Editing a nanobody against a DndE family protein

The target was a DndE family protein from Methanomethylophilus alvi, and the binder was a nanobody (VHH) of 118 residues.

Target sequence: MIDTMSSKLKLSKVATQQVDALSKVLGLKRNIICRIALGMSVNLENPPNDEKDTSGQEFNQSTIVGVDEMILTALIANQYKCRIDPDKFFSTYVRLEIVRGLDLMYKIYMRINSPTEFMKEICKLA

Starting nanobody: EVQLVESGGGLVQPGGSLRLSCAASGYPISNAPMGWYRQAPGKGREFVAAIAPYGGTDYADSVKGRFTISRDNSKNTVYLQMNSLRAEDTAVYYCAAVIAGGGLQRYWGQGTQVTVSS

Predicted starting complex, target first:
Amino acid sequence: MIDTMSSKLKLSKVATQQVDALSKVLGLKRNIICRIALGMSVNLENPPNDEKDTSGQEFNQSTIVGVDEMILTALIANQYKCRIDPDKFFSTYVRLEIVRGLDLMYKIYMRINSPTEFMKEICKLA
Amino acid sequence: EVQLVESGGGLVQPGGSLRLSCAASGYPISNAPMGWYRQAPGKGREFVAAIAPYGGTDYADSVKGRFTISRDNSKNTVYLQMNSLRAEDTAVYYCAAVIAGGGLQRYWGQGTQVTVSS
């Protein structure tokens, strides 16, 4: 598969810091953290807010989305109640879902005083 | 180097209101989940409210509808607006931040006393 602009996304600086910290605490690779965040966010009813910062870590579509492009496109389109631009699928739509998903993971951490309980809650989403 | 300083506590009658502030230094709160916790005498510290870097909020069931967490990134300050206060809200209120660069380390303020009494 040939990499293109639509095949890459760049997280915000804040989201990159969130991924790095979660990766260290959970012992999971960065792409796995992003996949968990993506899964948490695409199951929500409404689309995520816009985020314009793209000055952080770059990821390739194959490591985040793999073979699930069609189902993720449908889930995201359902949130927006319209078709989404396929040229922006990864670089924009998936990126925004990951950013919101990281926020959700951090909110869970705020309620939970134990790293073990945090890992249990995160594992329920896999 | 990260410091959190709570203020705005005090004595208030039932049904009254207070606004707590938590001024942060050494780290921009725009990058951190921030939260309020409280501890009544003889009890454990319990979650009250949280606000995530991208604006999502969460509340304990016991305060939902009465308390509002907010923040002002330009002042590096997070707030807890407490309305319709009840005697059971009496506690020391602590501000907390989760700092990403420290392996999700929690940083705590010193606490501010809120007393709801006739």

Residues are numbered sequentially along each chain, not by an antibody scheme. The site was mostly helical, formed chiefly by the target stretches V14 to V25 and D103 to R111. All three binding loops of the nanobody (CDR1, CDR2 and CDR3) reached it, as did framework residues Y37 and F47. Every structure and change in binding described here was a computational prediction, not an experimental observation. A script made each variant from the best design so far, called the working design.

1. The first variant combined D58→K + A100→H. In CDR2, D58 had formed a salt bridge with target R111, while A100 in CDR3 had rested against target Q17. These edits gave what was likely a far poorer binder than the starting design, which was retained. No reliable complex emerged. Lysine may have repelled the target arginine, although the bulkier histidine could also have contributed.

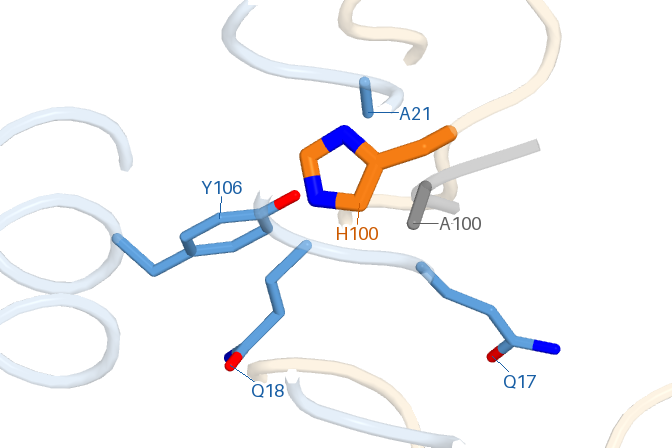
A100→H overlaid on the earlier pose, with the old side chain gray, the new one orange, and target Q17, Q18, A21 and Y106 blue. The close-ups each come from a single predicted structure, whose polar contacts are dashed; some don't hold up in repeat predictions, and the text doesn't count them.

2. D58→Y + G103→F replaced the same aspartate and a CDR3 glycine that had grazed target V25. In this variant, predicted recognition of the target was far poorer than in the working design. The nanobody could not be placed with confidence, leaving the lost charge and the added aromatic bulk as possible causes.

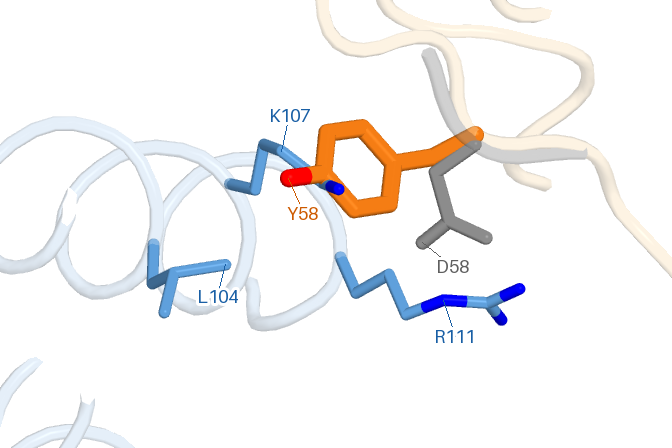
D58→Y overlaid on the earlier pose, beside target L104, K107 and R111.

3. G56→S + G101→E changed two glycines. G56 in CDR2 had lightly touched target D103 and K107, and G101 in CDR3 had made no lasting contact. Set against the working design, the variant was a stronger predicted binder, and both edits were carried forward. S56 lay against both target residues, hydrogen bonding to K107 and, through its backbone, to D103. Binder G55 also gained a backbone bond to target D103, though a few contacts elsewhere lapsed. Since E101 found no steady partner, serine was the likelier contributor, but neither edit was tested alone.

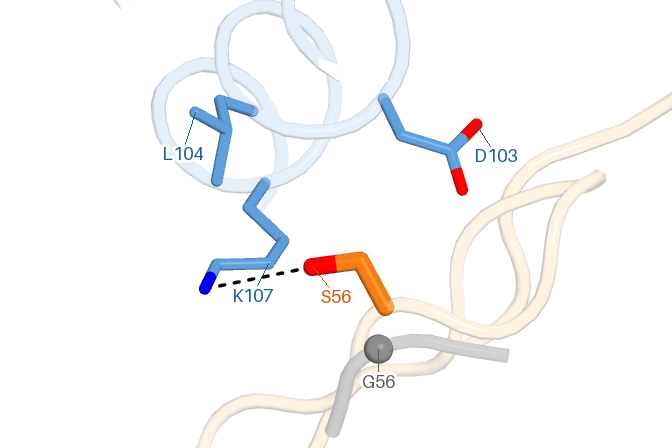
G56→S with target D103, L104 and K107.

4. T57→Q + D58→Y altered adjacent CDR2 residues. The T57 backbone had hydrogen bonded to target K107, and D58 had touched that lysine while pairing with target R111. Much weaker binding was computed, and the edits were dropped. There was no dependable structure to inspect, but a second setback involving tyrosine at binder position 58 pointed toward the missing salt bridge.

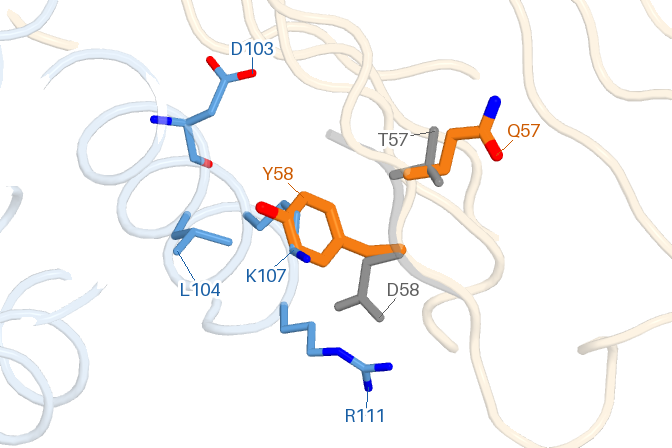
T57→Q + D58→Y overlaid on the earlier pose, near target D103, L104, K107 and R111.

5. D58→P changed only the aspartate that met target K107 and R111. This edit likely made a far poorer binder than the working design, and no credible pose was found. Here the loss could be assigned to one position. Proline removed the negative charge, but it also restricts the backbone, so either effect could have been responsible.

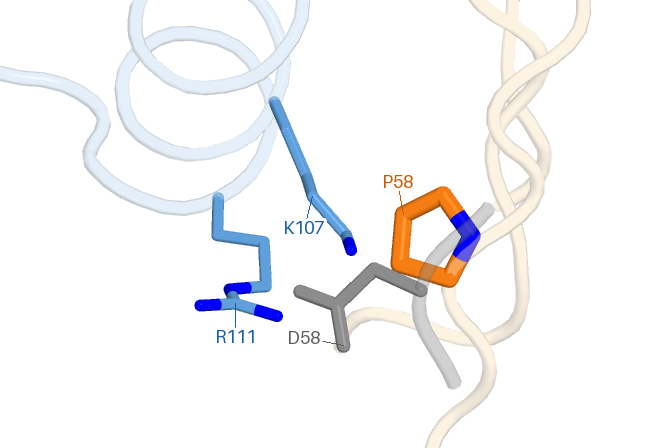
D58→P with target K107 and R111.

6. In N31→T + P53→Y, the CDR1 asparagine had brushed target V14 and Q17, and the CDR2 proline had packed against V14. Modelled recognition of the target was poorer in this variant than in the working design. T31 made no steady contact, and Y53 traded the packing for a backbone hydrogen bond to target D103. Binder A52, G55 and S56 each lost an interaction with that aspartate, suggesting that the large ring had disturbed the loop.

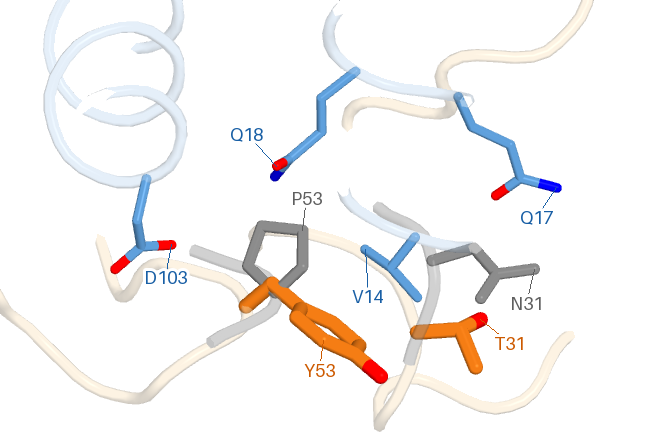
N31→T + P53→Y with target V14, Q17, Q18 and D103.

7. G55→R + A96→R introduced two arginines. The G55 backbone had bonded to target D103, and A96 in CDR3 had just reached target M110. Compared with the working design, the variant was predicted to be a much weaker binder. Its placement was uncertain, but a long, charged side chain might have fitted poorly either in the CDR2 turn or beside the target methionine.

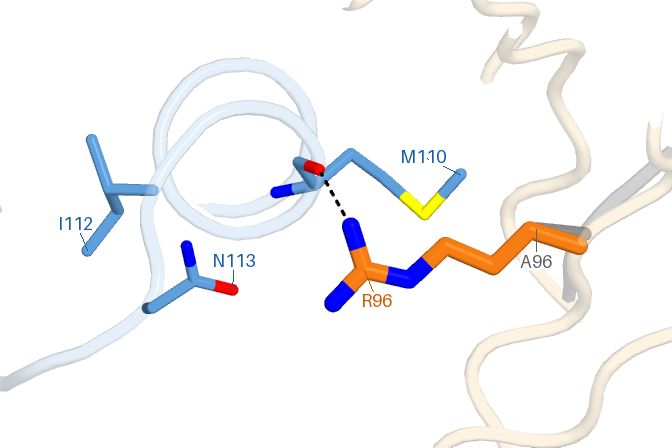
A96→R with target M110, I112 and N113.

8. T57→D placed an acid at the CDR2 position whose backbone had bonded to target K107. Computed binding was essentially unaltered, and the working design stood. D57 only skimmed the lysine, and binder S56 lost its hydrogen bond to it. An opposite charge nearby was evidently not enough to create a salt bridge.

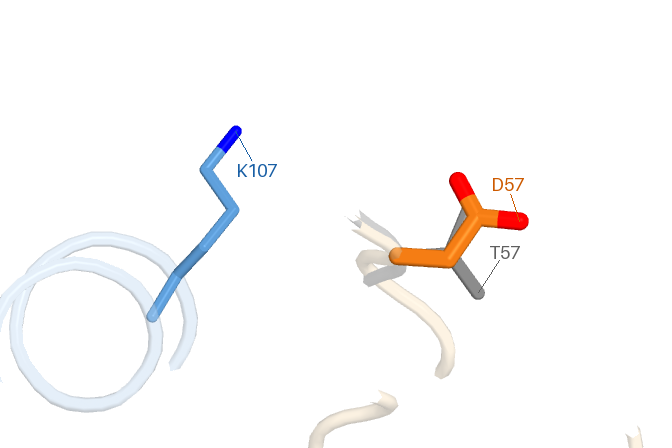
T57→D with target K107.

9. D58→N + V98→I made two conservative changes. D58 had engaged target K107 and R111, while V98 in CDR3 had lain against target Y109 and M110. The result was likely a far poorer binder than the working design, with no trustworthy pose. Asparagine resembles aspartate in shape but is neutral, which again implicated charge, although crowding by isoleucine could not be excluded.

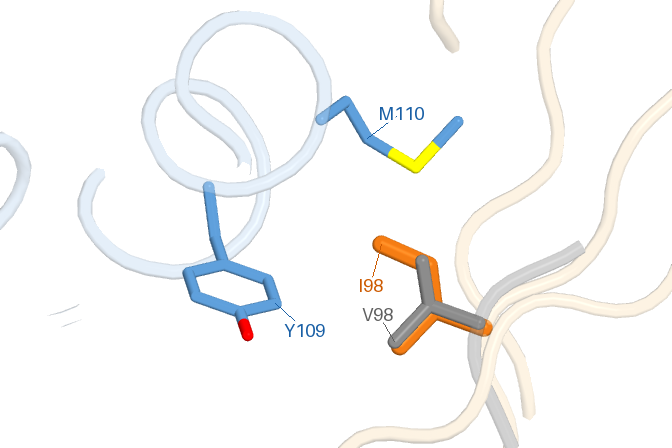
V98→I with target Y109 and M110.

10. P33→T + Y54→Q replaced a CDR1 proline that had contacted target Y106 and M110, and a CDR2 tyrosine that had touched target V14, E51, V99 and D103 and hydrogen bonded to target S12. Predicted recognition was about equal to that of the working design, so neither edit was kept. T33 touched only target M110, while Q54 retained target V99 and D103, including a backbone bond to the latter. New contacts from binder A52, P53 and S56 may have offset the losses.

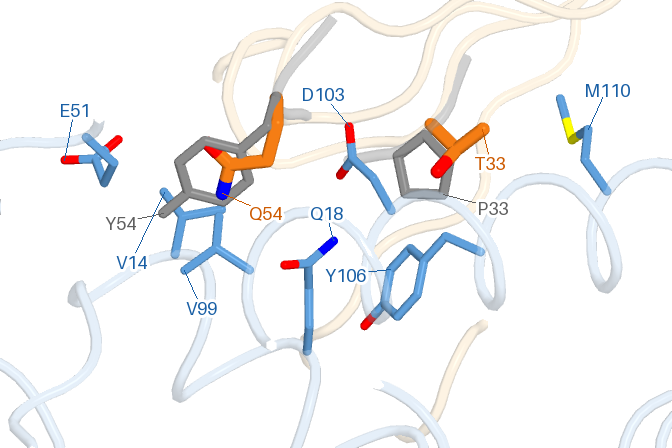
P33→T + Y54→Q with target V14, E51, V99, D103, Y106 and M110.

11. G35→R + P53→L enlarged a CDR1 glycine at the edge of target M110 and the proline resting on target V14. Set against the working design, the variant was expected to be a much weaker binder. No convincing complex was obtained. As in variant 7, an arginine near the target methionine was a plausible cause, but its effect could not be separated from that of the leucine.

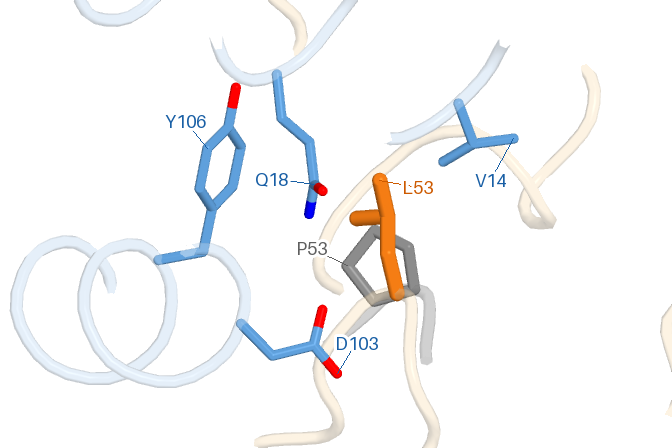
P53→L overlaid on the earlier pose, near target V14, Q18, D103 and Y106.

12. P33→T was next made alone, at the proline lying against target Y106 and M110. Tighter binding was computed, and this became the working design. T33 kept both contacts. In CDR3, A100 and E101 engaged target Q17 and binder R106 regained a hydrogen bond to the target M110 backbone, while in CDR2, S56 lost its bond to target K107. The benefit therefore seemed indirect, perhaps a resettling of the loops. The comparison also implied that Y54→Q had cancelled this gain in variant 10.

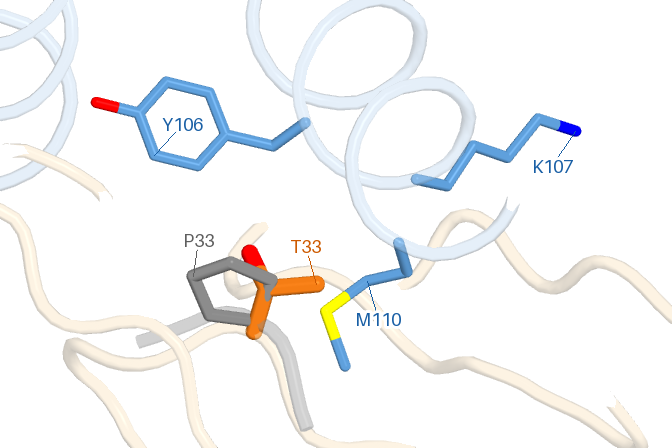
P33→T with target Y106, K107 and M110.

13. N31→L + D58→Q changed the asparagine now resting on target V14 and the aspartate contacting target K107 and R111. These edits likely gave a poorer binder than the working design. L31 only grazed target V14 and Q17. Q58 touched both basic residues, but an ordinary hydrogen bond replaced the salt bridge. Binder V98 also lost target Y109, and binder R106 lost its bond to target N113. Glutamine appeared to be at best a partial substitute for the acid.

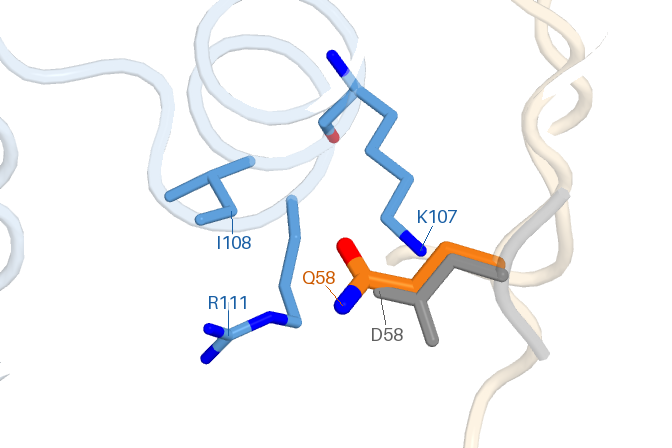
D58→Q with target K107, I108 and R111.

14. Y59→Q + A100→S altered a CDR2 tyrosine that by then had no steady partner and the alanine against target Q17. In this variant, predicted recognition improved over the working design, and both edits were adopted. The Q59 backbone bonded to target R111, while S100 kept the Q17 contact and hydrogen bonded to target Y106. Binder S56 shifted from target D103 to K107. Either edit could have helped by adding a polar contact.

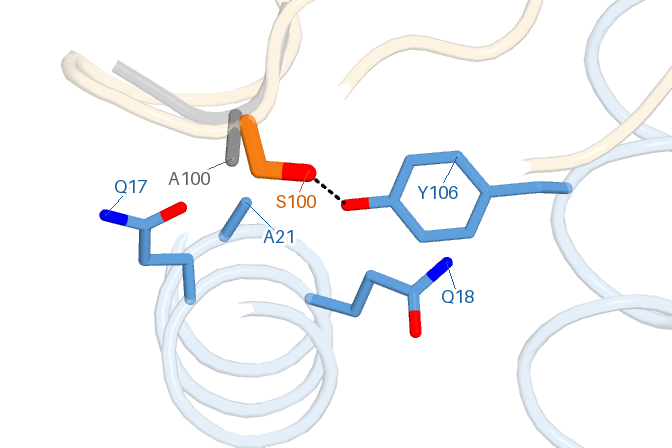
A100→S with target Q17, Q18, A21 and Y106.

15. P53→V + Y54→G edited the tip of CDR2. P53 had touched target V14, and Y54 had lain against target V99 and D103, with a backbone bond to D103. The variant was a stronger predicted binder than the working design and replaced it. V53 preserved the packing on V14, and G54 preserved the backbone bond. Binder S100 gained target Q18, while binder S56 and T57 each lost an interaction with target K107. The aromatic ring was thus dispensable in this pairing, though the contacts did not clearly explain the gain.

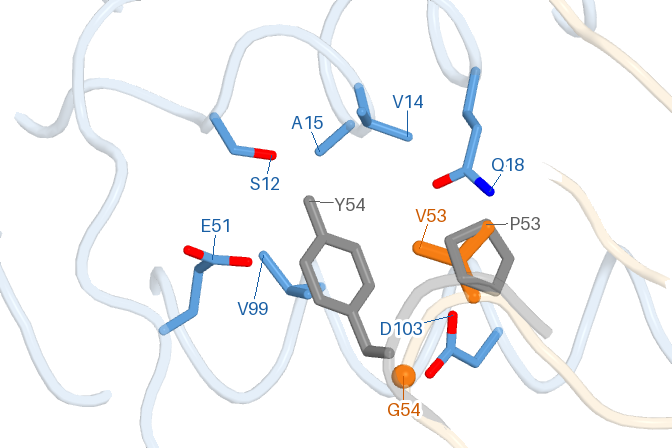
P53→V + Y54→G with target S12, V14, E51, V99 and D103.

16. D58→G + R106→S replaced the partner of target R111 and a CDR3 arginine that had packed against target Y109 and bonded to its backbone. Computed binding was far weaker than for the working design. The nanobody shifted, leaving G58 without a steady contact and bringing S106 to target A74 and N78, outside the original site. Binder E101 also left target Q17. Removing two anchors together probably destabilized the earlier pose.

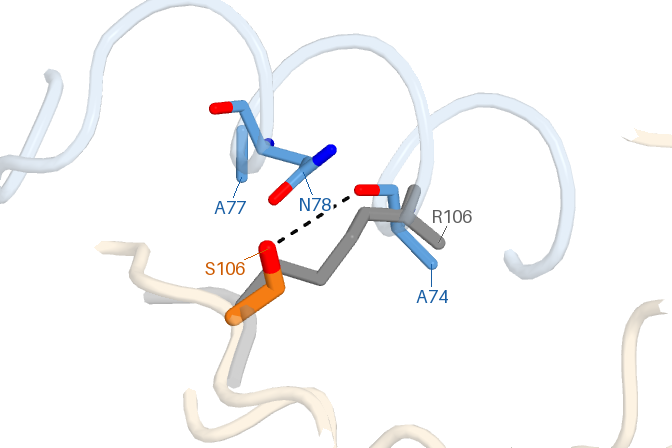
R106→S with target A74, A77 and N78, the old binder overlaid on the new pose.

17. S100→A + E101→G restored two starting residues. S100 had contacted target Q17, Q18 and Y106, hydrogen bonding to the tyrosine, and E101 had touched Q17. The resulting binder was likely on par with the working design, which was kept. A100 retained target Q17 and bonded to Y106 through its backbone, while G101 made only glancing contacts. Gains by binder L104, with target L22 and Y109, and by binder R106, with target I112, may have compensated.

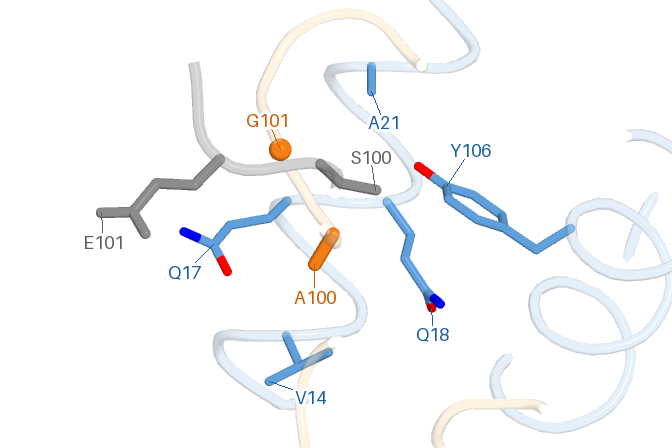
S100→A + E101→G with target V14, Q17, Q18, A21 and Y106.

18. I99→V + S100→A shortened a CDR3 isoleucine with no steady target contact and removed the hydroxyl that had bonded to target Y106. Modelled recognition was about equal to that of the working design, and the edits were not adopted. The new valine stayed out of contact, and A100 still touched target Q17, Q18 and Y106. Binder R106 gained a bond to the target I112 backbone, while binder Y37 lost its packing on target M110. The serine hydroxyl again seemed to matter little.

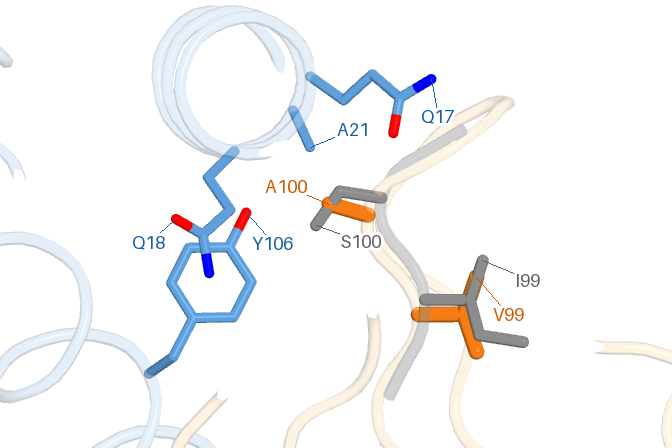
I99→V + S100→A with target Q17, Q18, A21 and Y106.

The best design overall was variant 15, carrying P33→T + P53→V + Y54→G + G56→S + Y59→Q + A100→S + G101→E. It was predicted to bind far better than the starting nanobody, and its interface was modelled with confidence.

Final nanobody: EVQLVESGGGLVQPGGSLRLSCAASGYPISNATMGWYRQAPGKGREFVAAIAVGGSTDQADSVKGRFTISRDNSKNTVYLQMNSLRAEDTAVYYCAAVISEGGLQRYWGQGTQVTVSS

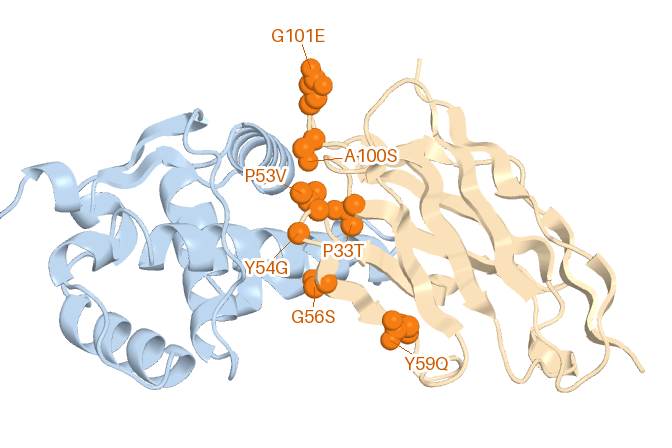
The final complex, with the target pale blue, the binder pale orange, and side chains that differ from the start as orange spheres.

The predictions favored, most clearly, an aspartate at binder position 58 to pair with target R111, since every variant that replaced it fared worse. They also favored a close, uncharged surface around target M110, supplied by binder T33, Y37, F47, A50, A96 and V98. Among these, threonine at 33 was the only improvement isolated by a single edit. Binder L104 provided hydrophobic packing against target A21, V25, Y106 and Y109, although it was never varied, and binder R106 held target Y109.

Elsewhere, the favored nanobody used compact side chains: valine at 53 against target V14, glycine at 54 with its backbone bonded to target D103, serine at 56 beside target K107, and serine or alanine at 100 near target Q17 and Y106. Glutamine at 59 bonded to target R111 through its backbone. The predictions argued against giving up the acid at binder position 58 and, on the weaker evidence of paired edits, against arginine at 35, 55 or 96 and bulky side chains at 53.